A binder for this site on the GIY-YIG domain-containing protein from Actinomycetes faces a mixed surface. Aromatic and aliphatic side chains lie among acidic and basic ones, so covering the nonpolar groups also takes water away from nearby charges.

Target sequence: MTGYTYILRCSDGTFYAGSTKYLEDRLEAHQQGLGSNYTTNRRPVELIWSAEFERIDEAFALEKQIQGWSHAKRLAFIEGGFDAIKGWSARERALRSSTSA

Starting minibinder, 86 residues: NKIKKKVKKAKKKAKKAKKMAKSPSKKSLAFLEDTIDSFRSIIILMADDGQSKKELDDELFWYIEELKFVRGKVKKELKKRAKAAQ

Here is the predicted structure of the unmutated complex.
């Protein structure tokens, strides 16, 4: 059964990631304030990225990965796909944790 | 019947997870994650068994979205406490 991972741009400039079997219905629900508590208060929302997977568990897996990303990494992904973020997590972690002792 | 049993169990976990989340901790966060995964597993099982029903799928996704919102609040609070302890 197919599934989708999608990313919305919210009115406050933040990104919301979700998964669904019914992309068009889910987008409509978000725009009507019936999608989630997060997006209801940050409307209007805009679908800026999506991907279809053959299985819904693949969509959940990508959503879980996106959930752990910084805003900068999410933006790079939206603009340039997986190629743009190859090695990003290791590079970003090194930069942010360089002062650990 | 099997699906109904799993949904009932997951709903009980959701109630407990939200109650535990009122006291943010690594344990309450882990239970939230486990609970979200429980609902996802049911959706996957329904898809694999060819028994997806839009109304039930929508309900399960709604539970997931509510739990994700609660998880976000717990994560933010724990991060704040970790920073304050520095």
């Amino acid at each position: 059964m197919t599934g989708y991972t999608y990313i919305l741009r919210c009115s406050d400039g933040t990104f919301y990631a979700g998964s669904t079997k019914y992309l068009e219905d889910r987008l409509e629900a978000h725009q009507q304030g019936l999608g989630s508590n997060y997006t209801t208060n940050r409307r209007p929302v805009e679908l800026i990225w999506s991907a279809e997977f053959e299985r819904i568990d693949e969509a959940f897996a990508l959503e879980k990965q996106i959930q752990g990303w910084s805003h900068a990494k999410r933006l790079a992904f939206i603009e340039g796909g997986f190629d743009a973020i190859k090695g990003w997590s290791a590079r970003e972690r090194a930069l942010r944790s360089s002062t650990s002792a | 019947n099997k699906i109904k049993k799993k949904v009932k169990k997951a709903k009980k976990k959701a109630k407990k997870a939200k109650k535990m989340a009122k006291s943010p901790s690594k344990k309450s966060l882990a239970f939230l994650e486990d609970t979200i995964d429980s609902f996802r597993s049911i959706i996957i099982l329904m898809a694999d068994d060819g028994q997806s029903k839009k109304e039930l799928d929508d309900e399960l996704f709604w539970y997931i979205e509510e739990l994700k919102f609660v998880r976000g609040k717990v994560k933010k609070e724990l991060k704040k406490r970790a920073k304050a302890a520095q």

Every complex described here is a computed model, and every binding outcome is a prediction rather than a measurement. Each round compares a variant with the working design, the best so far.

## Round 1: Asp37Glu and Glu65Asn

If we introduce Asp37Glu and Glu65Asn, we see much looser predicted binding. In the starting binder, Asp37 on helix 2 forms a salt bridge with target Lys64, and Glu65 on helix 3 hydrogen-bonds to target Tyr16. Lengthening one side chain while shortening and neutralizing the other may spoil these pairings, but the variant cannot be placed reliably on the target. We keep the starting design.

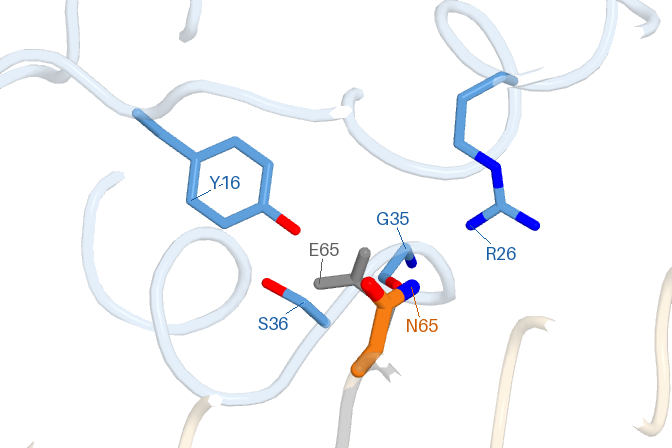
Glu65Asn is overlaid on the earlier pose, with the old side chain gray, the new one orange, and target Tyr16, Arg26, Gly35 and Ser36 blue. In every panel, a dashed line is a polar contact in that particular model; the discussion ignores those that don't recur across predictions.

## Round 2: Ala10Thr and Phe61Ser

With Ala10Thr and Phe61Ser, predicted affinity falls sharply. Binder Ala10, on helix 1, has no lasting target contact, whereas Phe61 on helix 3 rests against target Thr20, Ile56 and Phe60. Losing that large nonpolar ring is the likelier cause, though the substitutions are not separated and the new complex is uncertain.

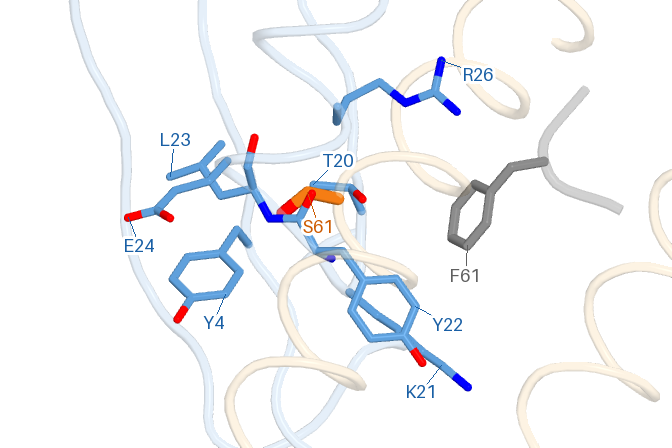
Phe61Ser is overlaid on the earlier pose near target Thr20, Lys21, Tyr22 and Arg26.

## Round 3: Arg40Ser

There is reason to expect that Arg40Ser makes binding weaker. This helix 2 arginine does two jobs: it lies against target Phe60 and Lys64, and it pairs with target Glu63. Serine retains only the Phe60 contact. The salt bridge and packing apparently outweigh any repulsion between the arginine and Lys64.

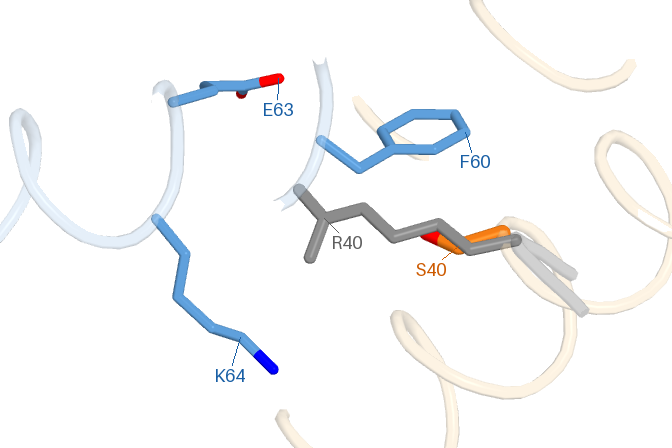
Arg40Ser is shown with target Phe60, Glu63 and Lys64.

## Round 4: Arg40Leu and Lys54Ser

If we introduce Arg40Leu and Lys54Ser, modelled binding becomes far looser. Leucine cannot pair with target Glu63. On helix 3, serine lacks the reach and charge that let Lys54 touch target Tyr22 and bridge to target Asp25. Either loss could matter, and no dependable complex emerges to distinguish them.

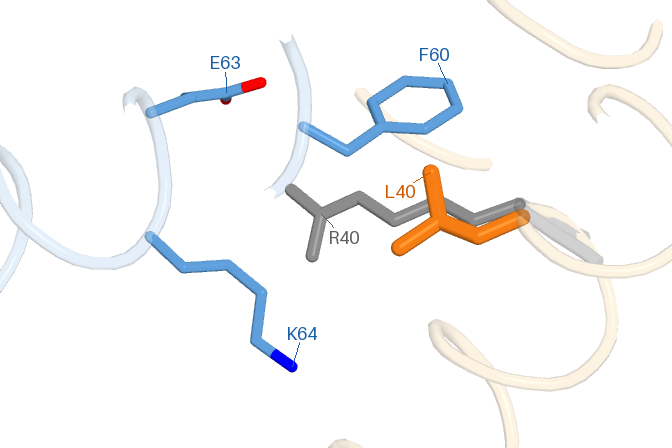
Arg40Leu is overlaid on the earlier pose beside target Phe60, Glu63 and Lys64.

## Round 5: Arg40Gly and Ile43Val

With Arg40Gly and Ile43Val, computed affinity drops steeply. Glycine removes the partner of target Glu63 and tends to destabilize helices. Valine trims the side chain one turn along, which had covered target Ile56 and Phe60. Both are plausible costs, although the variant's position is unresolved.

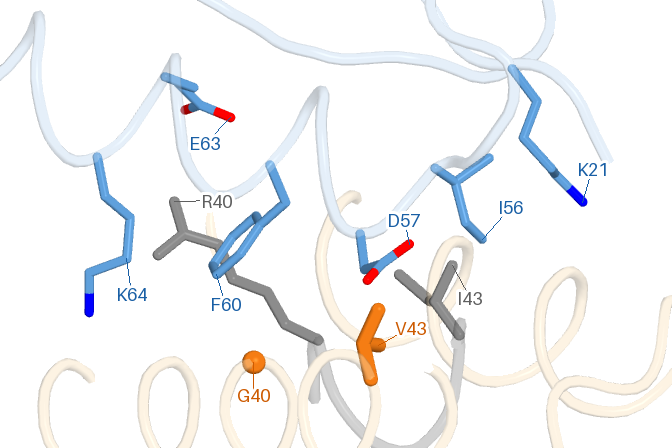
Arg40Gly and Ile43Val appear with target residues including Ile56, Phe60 and Glu63.

## Round 6: Trp62Asp

We can expect Trp62Asp to make binding stronger. The tryptophan on helix 3 has no persistent target partner, while aspartate just grazes target Arg26. So light a contact explains little alone, but opposite charges attract at a distance, which may favor an acid here. Asp62 enters the working design.

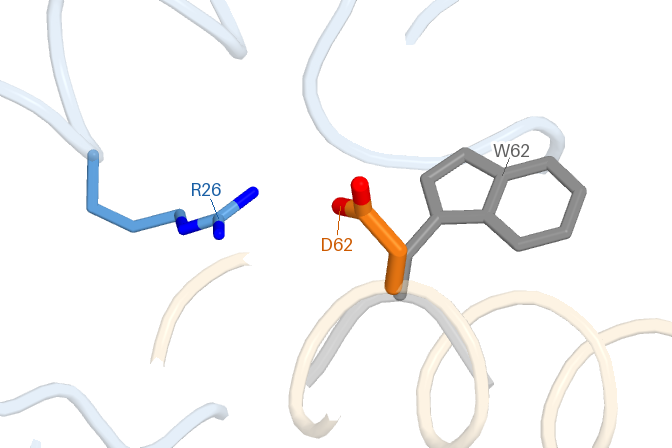
Trp62Asp is shown beside target Arg26.

## Round 7: Arg40Trp and Asp48Tyr

If we introduce Arg40Trp and Asp48Tyr, the prediction is much looser binding. Both replace charges on helix 2 with bulky rings, giving up the salt bridges to target Glu63 and Arg55, respectively. Lost charge pairing is a reasonable explanation, but where the rings would settle is unclear.

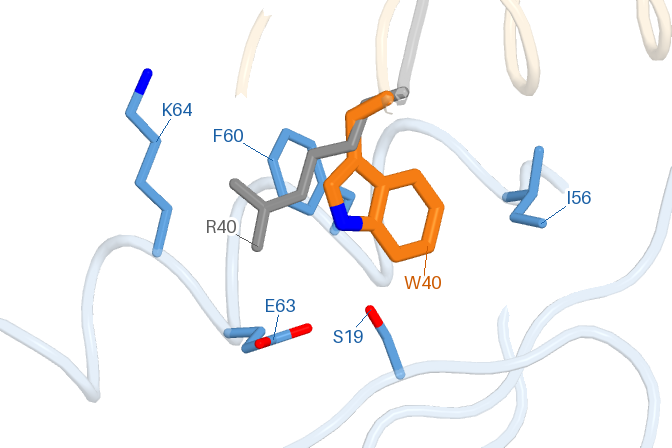
Arg40Trp is shown among target Ser19, Ile56, Phe60, Glu63 and Lys64.

## Round 8: Ile43Arg and Arg71Ser

With Ile43Arg and Arg71Ser, expected affinity falls a long way. The first puts a charge where the binder met nonpolar target Ile56 and Phe60. The second removes a helix 3 side chain that hydrogen-bonds to target Gln67. Without a trustworthy complex or separate trials, we cannot divide the blame.

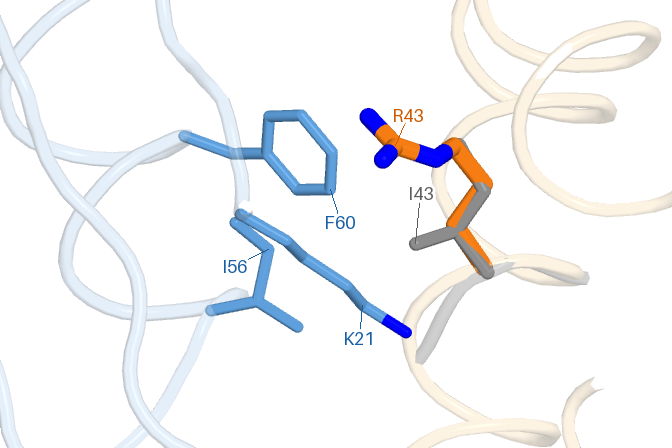
Ile43Arg is overlaid on the earlier pose near target Lys21, Ile56 and Phe60.

## Round 9: Asp48Trp

There is reason to expect that Asp48Trp makes binding much weaker. The aspartate pairs with target Arg55, and replacing it alone leaves the binder without a well-defined placement. Together with the tyrosine in round 7, this suggests that the position needs its negative charge, has little room for a ring, or both.

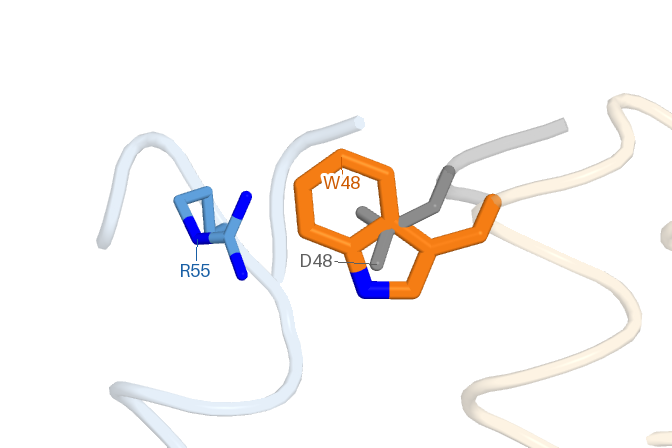
Asp48Trp is shown beside target Arg55.

## Round 10: Asp58Asn and Glu65Leu

If we introduce Asp58Asn and Glu65Leu, we see looser binding in the model. On helix 3, Asp58 only brushes target Tyr22, and asparagine brushes target Arg26 as well. Leu65 leans on that arginine but gives up the hydrogen bond to target Tyr16. Binder Glu33 also loses its bond to target Gln67. As in round 1, losing glutamate at 65 may be the cost. Neither substitution is kept.

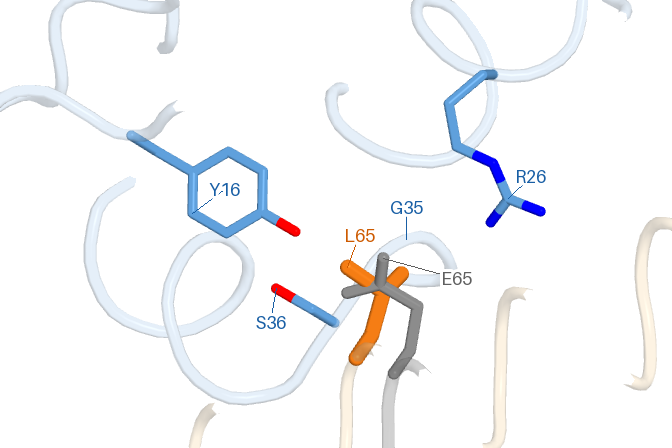
Glu65Leu appears with target Tyr16, Arg26, Gly35 and Ser36.

## Round 11: Arg40Trp

With Arg40Trp alone, predicted affinity falls sharply. The ring contacts target Ser19, Ile56 and Phe60, but the bridge to target Glu63 disappears. Binder Ile43 gains a backbone hydrogen bond to target Lys21 while leaving Ile56 and Phe60, and binder Ile44 also leaves Phe60. Tryptophan seems to gain its packing by displacing its neighbors.

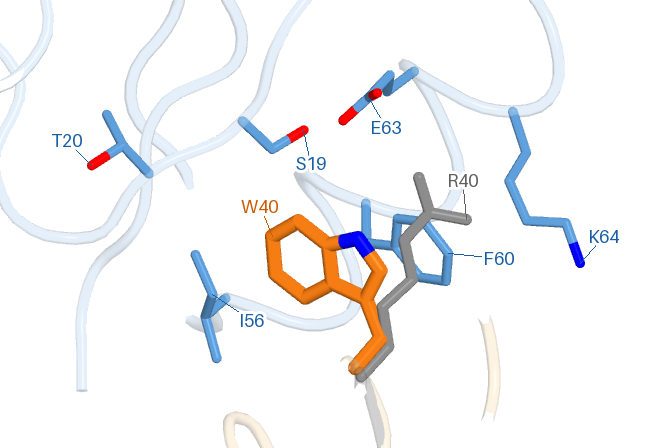
Arg40Trp is shown with target residues including Ser19, Ile56, Phe60 and Glu63.

## Round 12: Lys54Arg and Phe69Tyr

Lys54Arg and Phe69Tyr are expected to make binding stronger. Arginine preserves the contact with target Tyr22 and the salt bridge to target Asp25. Farther along helix 3, tyrosine still meets target Asn37 and now reaches target Tyr38. Each extends a side chain while conserving its character, and either may supply the gain. Both join the working design.

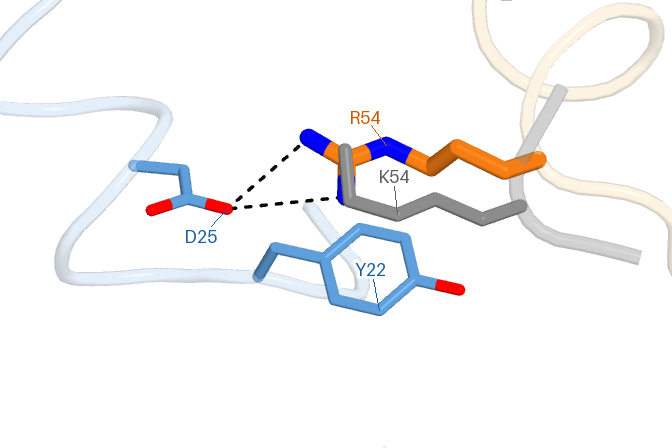
Lys54Arg is shown with target Tyr22 and Asp25.

## Round 13: Arg40Val and Arg71His

If we introduce Arg40Val and Arg71His, computed binding is far looser. Valine touches target Phe60 but cannot pair with target Glu63. His71 makes no stable contact, and target Gln67 loses its hydrogen bonds to binder positions 71 and 33. New packing between binder Ile64 and target Phe60 apparently cannot repay these polar losses.

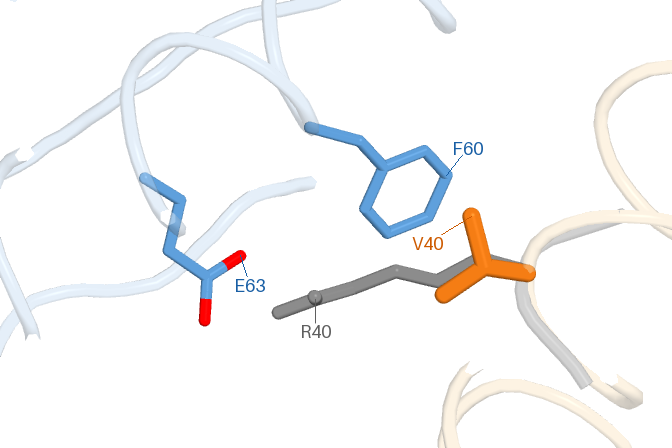
Arg40Val is shown with target Phe60 and Glu63.

## Round 14: Asp37Gln and Arg40Val

With Asp37Gln and Arg40Val, modelled affinity drops greatly. The original residues offer opposite charges to adjacent target residues Lys64 and Glu63. Neutralizing both probably removes a pattern that helps align helix 2, though the variant's own contacts cannot be assigned.

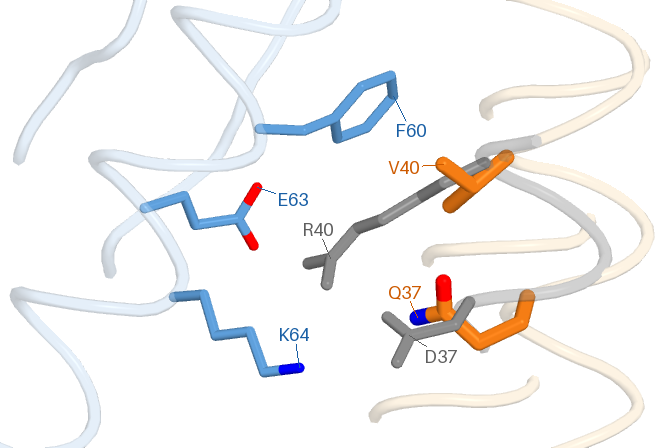
Asp37Gln and Arg40Val appear with target Phe60, Glu63 and Lys64.

## Round 15: Ile43Leu and Asp58Asn

There is reason to expect that Ile43Leu and Asp58Asn make binding much stronger. Leucine stays on target Phe60 and trades target Ile56 for Lys21, with which it also makes a backbone hydrogen bond. Where Asp58 had no steady partner, Asn58 hydrogen-bonds to target Asp25 and makes a backbone hydrogen bond with target Arg26. Target Tyr22 gains a backbone hydrogen bond with binder Arg54, plus packing and a hydrogen bond with binder Asp57.

Removing a negative charge near target Asp25 may let the helix settle closer. Yet Asn58 made only light contacts in round 10, so its value seems to depend on context, and credit belongs to the pair. We carry both forward.

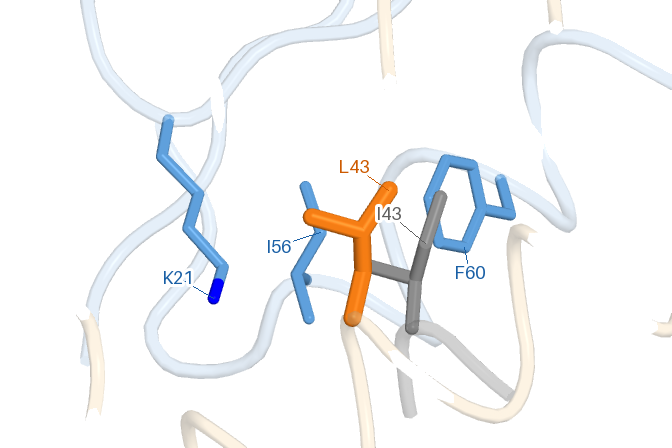
Ile43Leu is shown with target Lys21, Ile56 and Phe60.

## Round 16: Asp57Glu

If we introduce Asp57Glu into the binder, predicted binding holds about steady. The longer acid on helix 3 keeps the salt bridge to target Lys21, the hydrogen bond to target Tyr22 and the packing against both. Binder Ser52 gains a hydrogen bond to Tyr22, and binder Phe61 reaches target Ile56. However, binder Leu43 loses its Lys21 contacts, and binder Arg54 its backbone bond with Tyr22. These shifts appear to cancel, and we retain aspartate.

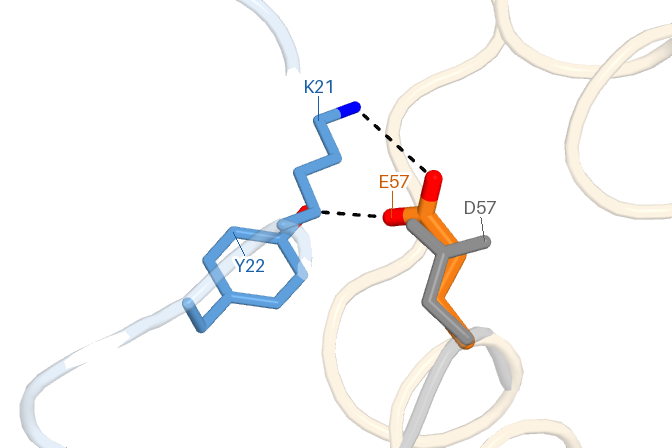
Asp57Glu is shown with target Lys21 and Tyr22.

## What the target wants

The best design carries Ile43Leu, Lys54Arg, Asp58Asn, Trp62Asp and Phe69Tyr. It has a confidently modelled interface and is predicted to bind far better than the start.

Final sequence: NKIKKKVKKAKKKAKKAKKMAKSPSKKSLAFLEDTIDSFRSILILMADDGQSKRELDNELFDYIEELKYVRGKVKKELKKRAKAAQ

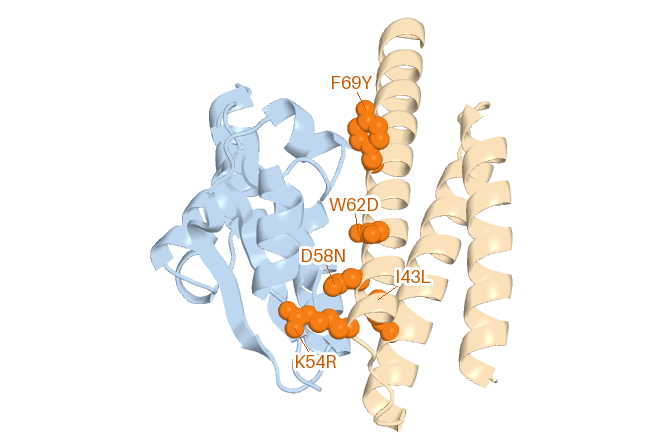
The final complex shows the target in pale blue, the binder in pale orange and the substituted side chains as orange spheres.

The predictions favor nonpolar packing around target Phe60, supplied by binder Leu43, Ile44 and Phe61, and bordered by matched charges. On helix 2, that means Asp37, Arg40 and Asp48 facing target Lys64, Glu63 and Arg55. Arginine at 40 offers both packing and charge, and every variant lacking it fares worse.

On helix 3, they favor a base at 54 and a neutral amide at 58 near target Asp25, with acids at 57 and 62 for target Lys21 and Arg26. Either acid serves at 57. Binder Glu65 and Lys68 hydrogen-bond to target Tyr16, binder Tyr69 covers target Asn37 and Tyr38, and binder Arg71 reaches target Gln67. Several of these preferences rest only on paired substitutions or modelled contacts.

The predictions argue against bulky rings at binder positions 40 and 48 and, less directly, against shrinking 61, charging 43, or trading established polar partners for extra nonpolar contact.